User: What is the target, and where does the antibody sit on it?

Expert: It is a helix-turn-helix protein from Bacillota, possibly one domain of a longer chain. The site spans helical surfaces and nearby loops, mixing charged and hydrophobic side chains. All structures and binding effects here are model predictions, with no experiment behind them.

User: These are the starting sequences.

Target: MNKNYIQIIRELREDNDYTQQQIAEKLGTSQTMYARYERGASELPIRHLIALSKLYGVSTDYILGLSKSK

Antibody Fv: VH: EVQLVESGGGLVQPGGSLKLSCAASGFSFSDHFIHWVRQASGKGLEWVGRIKTEADGGATAYAASMRGRLTISRDDSKNTAFLQMNSLKSDDTAMYYCVILEDLFLSQWGQGTLVTVSS VL: DIVMTQSPLSLSVTPGEPASISCRSSQSFSPKRRKQFLEWYLQKPGQSPQPLIYLASNRASGVPDRFSGSGSGTDFTLKIIRVEAEDAGTYYCMQSLDTTYTFGQGTRLEIK

The predicted pose of the binder on its target:
Amino acid sequence: MNKNYIQIIRELREDNDYTQQQIAEKLGTSQTMYARYERGASELPIRHLIALSKLYGVSTDYILGLSKSK
Amino acid sequence: EVQLVESGGGLVQPGGSLKLSCAASGFSFSDHFIHWVRQASGKGLEWVGRIKTEADGGATAYAASMRGRLTISRDDSKNTAFLQMNSLKSDDTAMYYCVILEDLFLSQWGQGTLVTVSS
Amino acid sequence: DIVMTQSPLSLSVTPGEPASISCRSSQSFSPKRRKQFLEWYLQKPGQSPQPLIYLASNRASGVPDRFSGSGSGTDFTLKIIRVEAEDAGTYYCMQSLDTTYTFGQGTRLEIK
């Protein structure tokens, strides 16, 4: 596995100039909880994986590190 | 298959209170944010507030003009959201819609329930 | 609160001709963002509003290709390439940048 999804979701957010608060609001979670996803302290739920895929316009496989194709 | 049905609207005097309901069916209610949006007759849409999922703490947010007068709540066991409105004024007269947030936008809207605040 | 200002407030278009609706934000959405938390909704006469565009440029499910959204920062546009009779109604932009959301005042589209 070249990257885990923790690294990928952080990079997607930073590359698009979103704050953790902005993403948390879109996912319907607290900034504190979203920060836990990005540092691996809590596992990202499937519902949020799907939402991030739509938000960033990339496949779920890309976010999971299963494909280099977006 | 997704349905949102608002109820509880009606005529109320200024200073009164009203509790609106939003009955949901055809989807997993507990996984969705519920928003309230209103529209006065012949006017534009106005966002009122929203409630997050219970899994994410059930946090609420309200438009600045609504703070202190409104309480949004949900009962996931009944697939129902509520809008408690207090200290009603004549300019609160509007059609009130409940709306689900899905796929990062306000995806499905109910038919609305009319609230009339009049002496 | 972020104020959203639409222009024009009313528009009358011949079927088959293009239409363009502008939405301006009182606050910039971000200089570095590729996608913007800006949405468009259509309310047809006698109906509840329906989604058209999210993230400034993404069409909601079932929305015809003749609808497109663009813009960034403070200036956003909804375009209809060839207006059809069913497109009549009031169009609203909405910002969802942060915790609270705000709609523009609406643009009524009438078909000649």

How does the first design do, with H:Phe33→Lys, L:Arg33→Thr, L:Phe37→Leu and L:Asp98→Pro?

Expert: It underperforms in silico against the baseline, meaning the best design so far. H: and L: mark the antibody's heavy and light chains, unprefixed residues are the target's, and each chain is numbered sequentially. H:Phe33 rested on Gly28, L:Phe37 on Tyr18, Lys26 and Leu55, and L:Arg33 hydrogen-bonded to Gln22. The variant has no reliable pose, but losing aromatic surface may contribute.

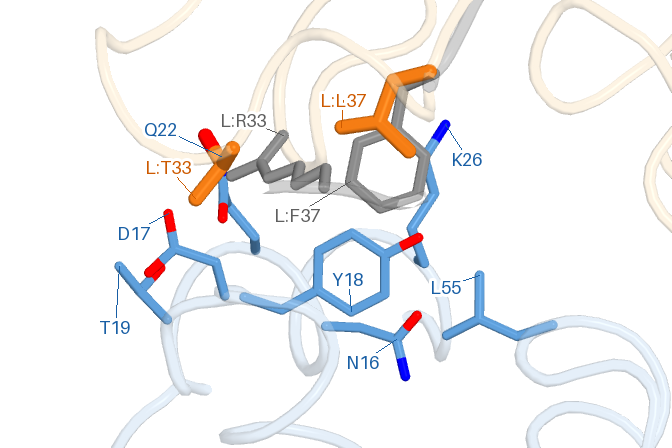
L:Phe37→Leu and L:Arg33→Thr are overlaid on the baseline pose near Tyr18, Gln22 and Lys26, with old side chains gray, new ones orange and target residues blue. Only one of the repeated predictions is pictured each time, with dashes for its possible hydrogen bonds; the text follows the consensus of the predictions, so the two can differ.

User: What about H:Asp56→Thr, L:Ser30→Lys, L:Arg33→Leu and L:Lys35→Tyr?

Expert: The calculation disfavors it. H:Asp56 lay against Thr29, and L:Lys35 made a backbone hydrogen bond with Tyr18. Leucine cannot reproduce L:Arg33's bond to Gln22, though with the pose uncertain, that explanation is tentative.

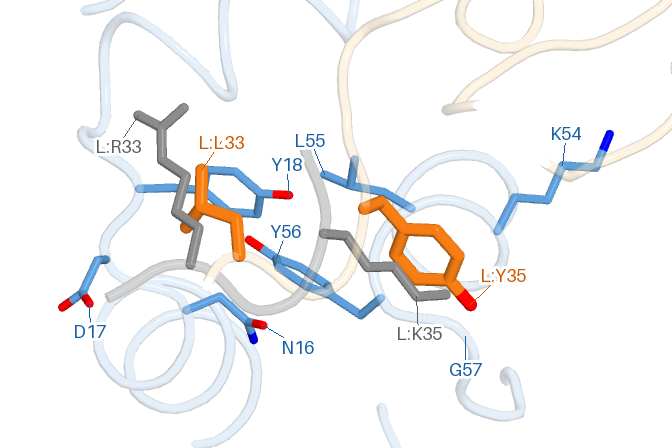
L:Lys35→Tyr and L:Arg33→Leu are shown near Asp17, Tyr18 and Leu55.

User: And H:Leu101→Val, H:Leu104→Phe, L:Lys35→Arg and L:Asn58→Ser?

Expert: It ranks about level, so the baseline stays. In CDR-H3, H:Phe104 keeps the leucine's contacts with Lys26, Lys54 and Leu55 and adds Ala51. However, L:Arg35 only grazes Tyr18, and H:Val101 and L:Ser58 give up faint contacts. Gains and losses may cancel.

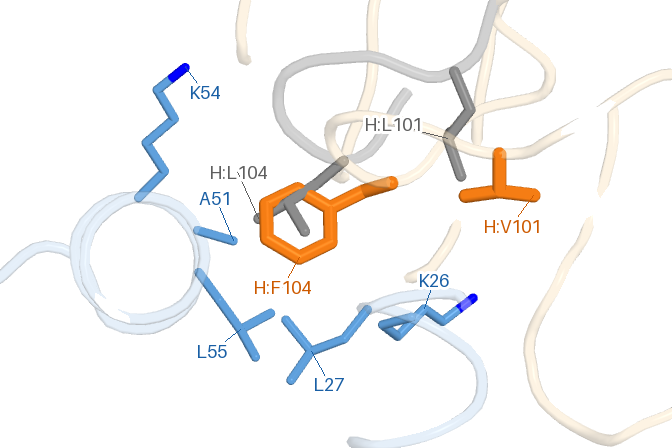
H:Leu104→Phe and H:Leu101→Val appear beside Lys26, Ala51, Lys54 and Leu55.

User: How do L:Arg33→Asn, L:Arg34→Lys, L:Lys35→Gly and L:Leu55→Asp fare?

Expert: They rank worse. L:Leu55 in CDR-L2 lay against the target's Leu55, a hydrophobic pairing that aspartate suits poorly. Glycine could also loosen CDR-L1 beside Tyr18. No dependable pose emerges to check either idea.

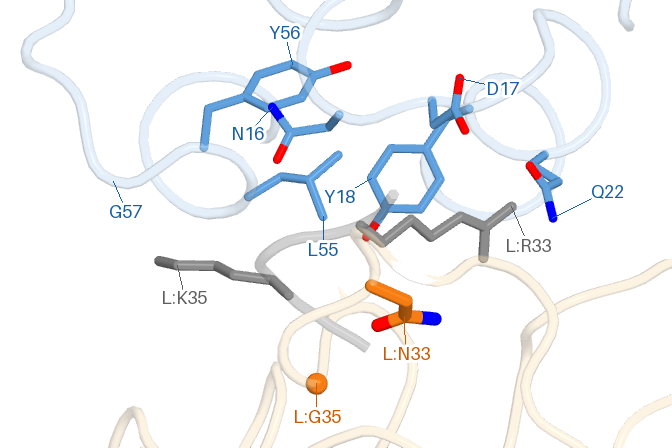
L:Arg33→Asn and L:Lys35→Gly are drawn near Asp17, Tyr18 and Gln22.

User: What happens with H:Asp56→Tyr and L:Leu97→Ser?

Expert: The pair is disfavored by the calculation, and its placement is uncertain. L:Leu97 had no persistent contact, whereas H:Asp56 in CDR-H2 touched Thr29. A small acid may suit that spot, but the edits cannot be separated.

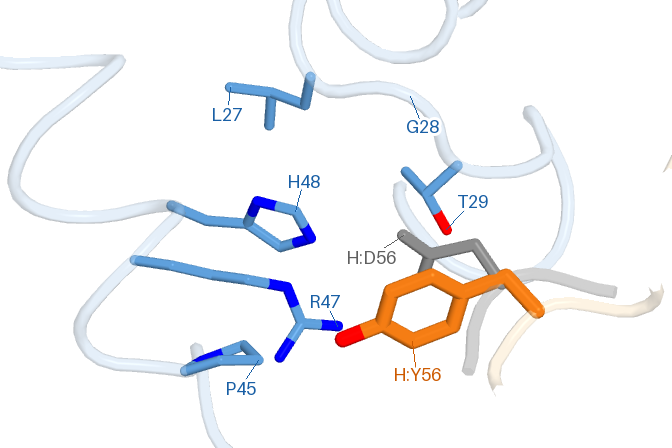
H:Asp56→Tyr is overlaid on the baseline pose near Thr29, Arg47 and His48.

User: And H:Asp56→Asn, H:Asp103→Arg, L:Ser30→Thr and L:Phe37→Trp?

Expert: This design underperforms in silico. H:Asp103 formed a salt bridge with Lys54, which arginine would tend to repel, and tryptophan might crowd the space by Tyr18, Lys26 and Leu55. Without a trustworthy pose, both remain inferences.

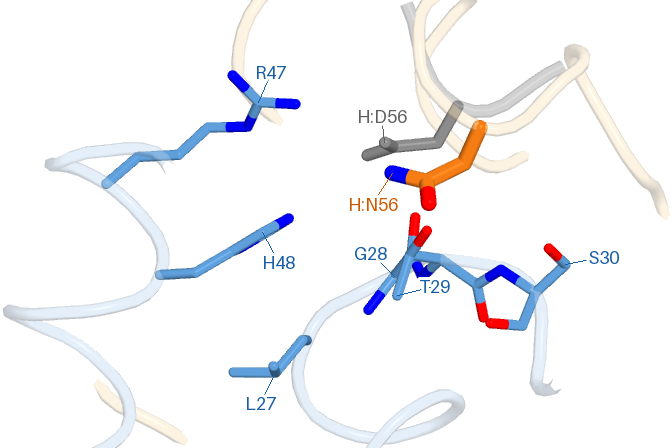
H:Asp56→Asn is overlaid on the baseline pose beside Gly28, Thr29 and Ser30.

User: What of H:Arg50→His, H:Lys52→Tyr, H:Leu104→Ser and L:Thr99→His?

Expert: The ranking is essentially unchanged, and the baseline stands. H:Arg50 and H:Lys52 formed salt bridges with Glu25, and H:Leu104 supplied hydrophobic packing, so a penalty would seem likely. The new pose is unresolved, and the contacts don't explain the tie.

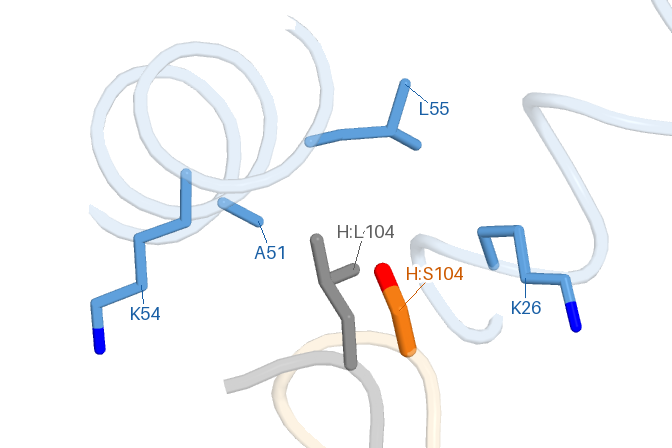
H:Leu104→Ser is shown with Lys26, Ala51, Lys54 and Leu55.

User: How about H:Phe33→Tyr and H:Ala55→Ser?

Expert: It ranks far better and becomes the baseline. In CDR-H1, H:Tyr33 lies against Glu25, whereas the phenylalanine met Gly28. H:Ser55 brushes Ser30 and Thr32, where alanine had no lasting contact. H:Thr53 now meets Ser30, and H:Asp56 rests on Gln31 and hydrogen-bonds to its backbone, while H:Lys52 loses its salt bridge to Glu25. The added hydroxyls may favor a shifted seating on this polar stretch, though neither edit can claim the gain alone.

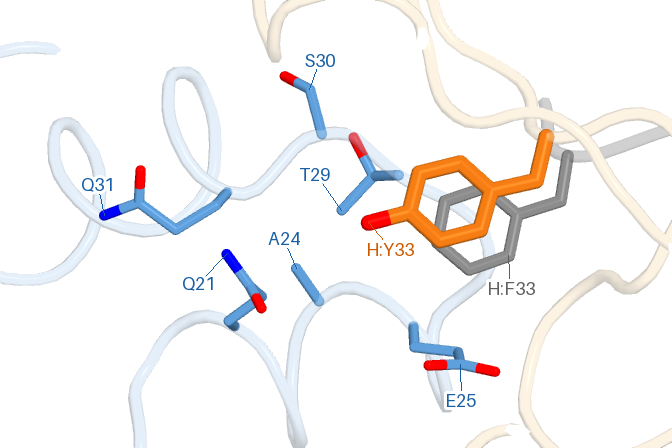
H:Phe33→Tyr is shown near Glu25, Thr29 and Ser30, with the earlier binder overlaid on the new pose.

User: From there, what do H:His32→Glu, H:Arg50→His, H:Leu104→Ile and L:Leu97→Asp do?

Expert: The calculation strongly disfavors them. In the baseline, H:Leu104 nestles against Lys26, Ala51 and Leu55, with a backbone-to-backbone hydrogen bond to Lys26; the other edited residues only skim the target. Isoleucine's different shape could disturb that fit, but no credible pose shows it.

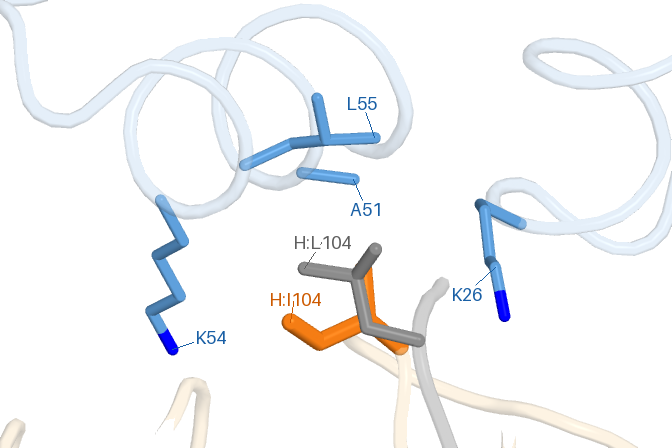
H:Leu104→Ile appears beside Lys26, Ala51 and Leu55.

User: And H:Asp103→Glu, L:Ser30→His, L:Arg33→His and L:Lys35→Asn?

Expert: This design outperforms the baseline in silico, and all its edits carry forward. H:Glu103 keeps the aspartate's backbone bond to Leu27, hydrogen bond to His48 and packing on Arg47 and Ala51. It adds a salt bridge to Arg47, plausibly through its longer reach. L:Asn35 still leans on Leu55, but trades the lysine's bond to Asn16 for bonds to Tyr18 and the Leu55 backbone. Neither histidine holds a steady contact, and the gain belongs to the set.

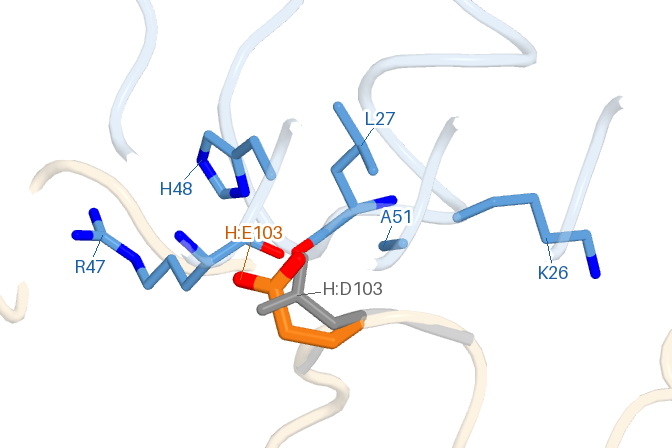
H:Asp103→Glu is drawn with Leu27, Arg47, His48 and Ala51.

User: What about H:Ser30→Gly with H:Tyr33→Phe?

Expert: It ranks far worse. Position H:30 has no steady contact either way. H:Phe33 touches Gly28 and Thr29 as well as Glu25, H:Lys52 regains its salt bridge, and L:His33 reaches Asn16 and Tyr18. But H:Thr53 leaves Ser30, and H:Asp56 loses its packing on Gln31 and its bond to the Thr32 backbone. That CDR-H2 grip seems to matter more than the contacts gained.

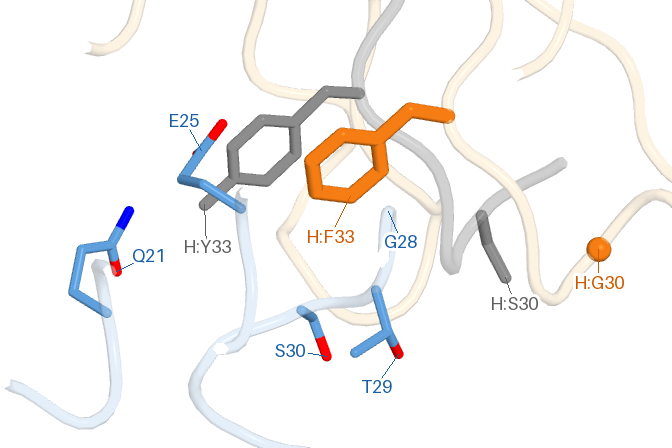
H:Tyr33→Phe and H:Ser30→Gly are shown near Glu25, Gly28 and Thr29.

User: How do H:His32→Asn, H:Asp56→Gln, H:Leu101→Asn and L:Arg34→Tyr compare?

Expert: They underperform by a wide margin in silico, with no clear pose. H:Asp56 hydrogen-bonded to the Gln31 and Thr32 backbone and to Thr32's side chain. Such donors suit a carboxylate, so a neutral amide may serve less well. H:Leu101's packing on Lys26 could also suffer.

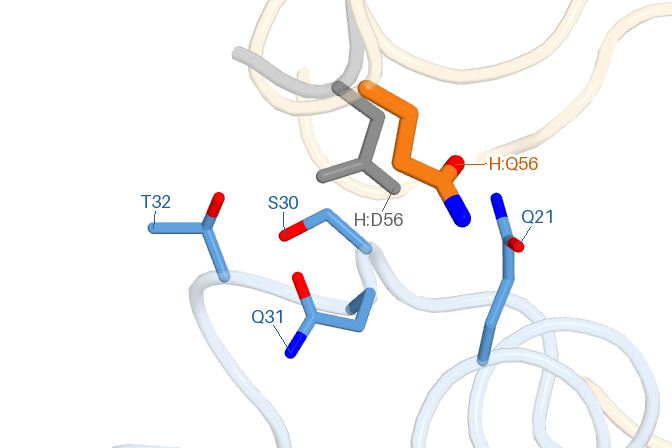
H:Asp56→Gln is overlaid on the baseline pose by Ser30, Gln31 and Thr32.

User: And H:Tyr33→Phe with H:Leu104→Phe?

Expert: It is heavily disfavored by the calculation, and its pose is unreliable. The edits alter the residues against Glu25 and against Lys26, Ala51 and Leu55. H:Phe104 appeared in an earlier tie, while both reversions to H:Phe33 fall sharply. That suggests the tyrosine hydroxyl matters, although it is never removed alone.

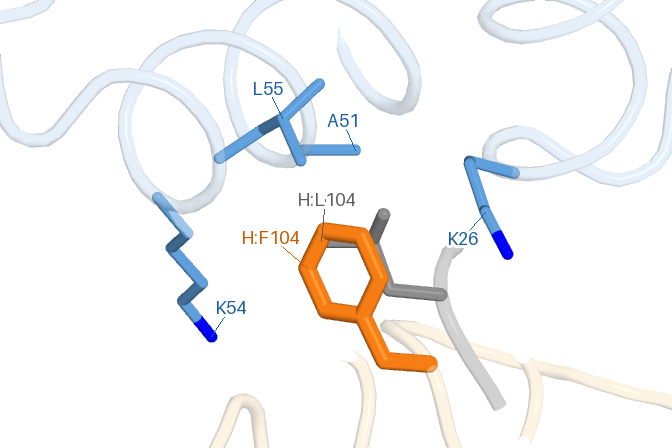
H:Leu104→Phe appears next to Lys26, Ala51 and Leu55.

User: What about H:Ser55→Leu, H:Leu101→Met, H:Leu104→Val and L:Asn35→Leu?

Expert: This set ranks much worse. Leucine cannot make L:Asn35's side-chain hydrogen bonds, and it replaces a small polar residue beside Ser30 and Thr32. Valine may reach less of Lys26, Ala51 and Leu55. The model cannot place the variant confidently, so the cause stays open.

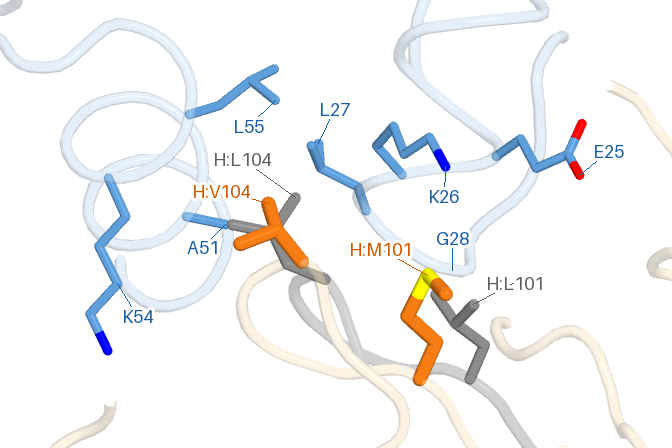
H:Leu104→Val and H:Leu101→Met are drawn near Lys26, Ala51 and Leu55.

User: And H:Ser55→Thr, H:Asp56→Asn, L:Phe37→Leu and L:Leu55→Ile?

Expert: In silico it underperforms badly. The edits look mild, but they remove the charge facing Gln31 and Thr32, remove the ring against Tyr18, Lys26 and Leu55, and reshape the contact with Lys54 and Leu55. Small mismatches may accumulate, though the pose is too doubtful to say.

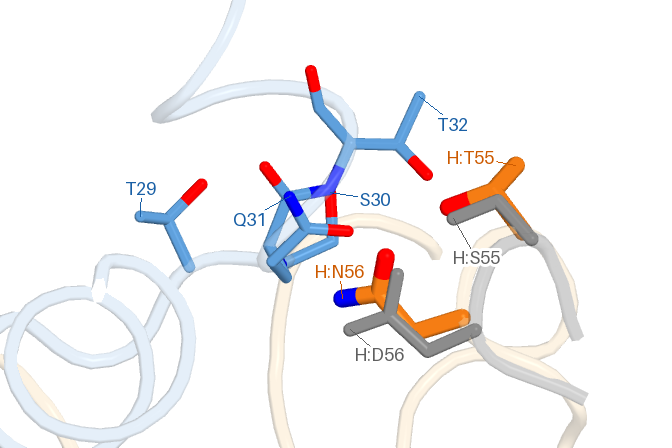
H:Asp56→Asn and H:Ser55→Thr are overlaid on the baseline pose near Ser30, Gln31 and Thr32.

User: Which design is best overall?

Expert: The one carrying H:Phe33→Tyr, H:Ala55→Ser, H:Asp103→Glu, L:Ser30→His, L:Arg33→His and L:Lys35→Asn. It ranks far better than the start, with moderate confidence in its predicted interface.

Its sequence: VH: EVQLVESGGGLVQPGGSLKLSCAASGFSFSDHYIHWVRQASGKGLEWVGRIKTESDGGATAYAASMRGRLTISRDDSKNTAFLQMNSLKSDDTAMYYCVILEELFLSQWGQGTLVTVSS VL: DIVMTQSPLSLSVTPGEPASISCRSSQSFHPKHRNQFLEWYLQKPGQSPQPLIYLASNRASGVPDRFSGSGSGTDFTLKIIRVEAEDAGTYYCMQSLDTTYTFGQGTRLEIK

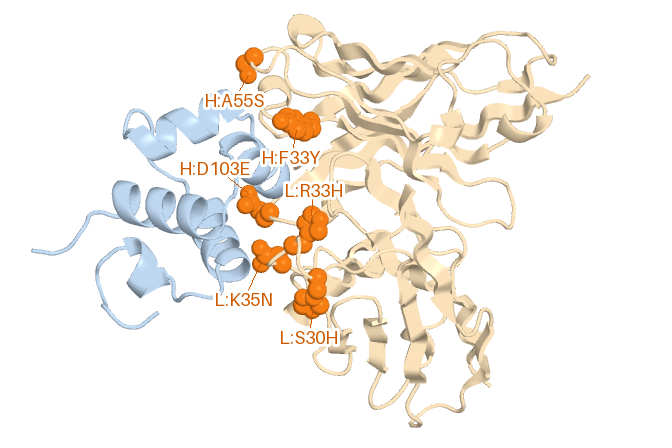
The final complex shows the target in pale blue, the binder in pale orange and side chains differing from the start as orange spheres.

User: So what does this target want from a binder?

Expert: The predictions favor a hydrophobic center with polar anchors around it. H:Leu101, H:Leu104, L:Phe37, L:Tyr54 and L:Leu55 together cover Tyr18, Ala51, Leu55 and the long side chains of Lys26 and Lys54. CDR-H3 bonds to the Lys26 and Leu27 backbone, and L:Ser96 also bonds to Lys26.

Around that center, they favor glutamate at H:103 for Arg47 and His48, aspartate at H:56 for Gln31 and Thr32, and small polar residues at H:53 and H:55 near Ser30. Tyrosines at H:33 and L:101 meet Glu25, and asparagine at L:35 links Tyr18 and Leu55.

Since edits always come in groups, the cautions are inferred. The predictions argue against replacing H:Asp56 or L:Phe37, reverting H:Tyr33, putting a positive charge at H:103, or reshaping H:Leu104 once this interface is in place. They also give little reason to pursue salt bridges to Glu25 at the expense of the grip on Ser30, Gln31 and Thr32.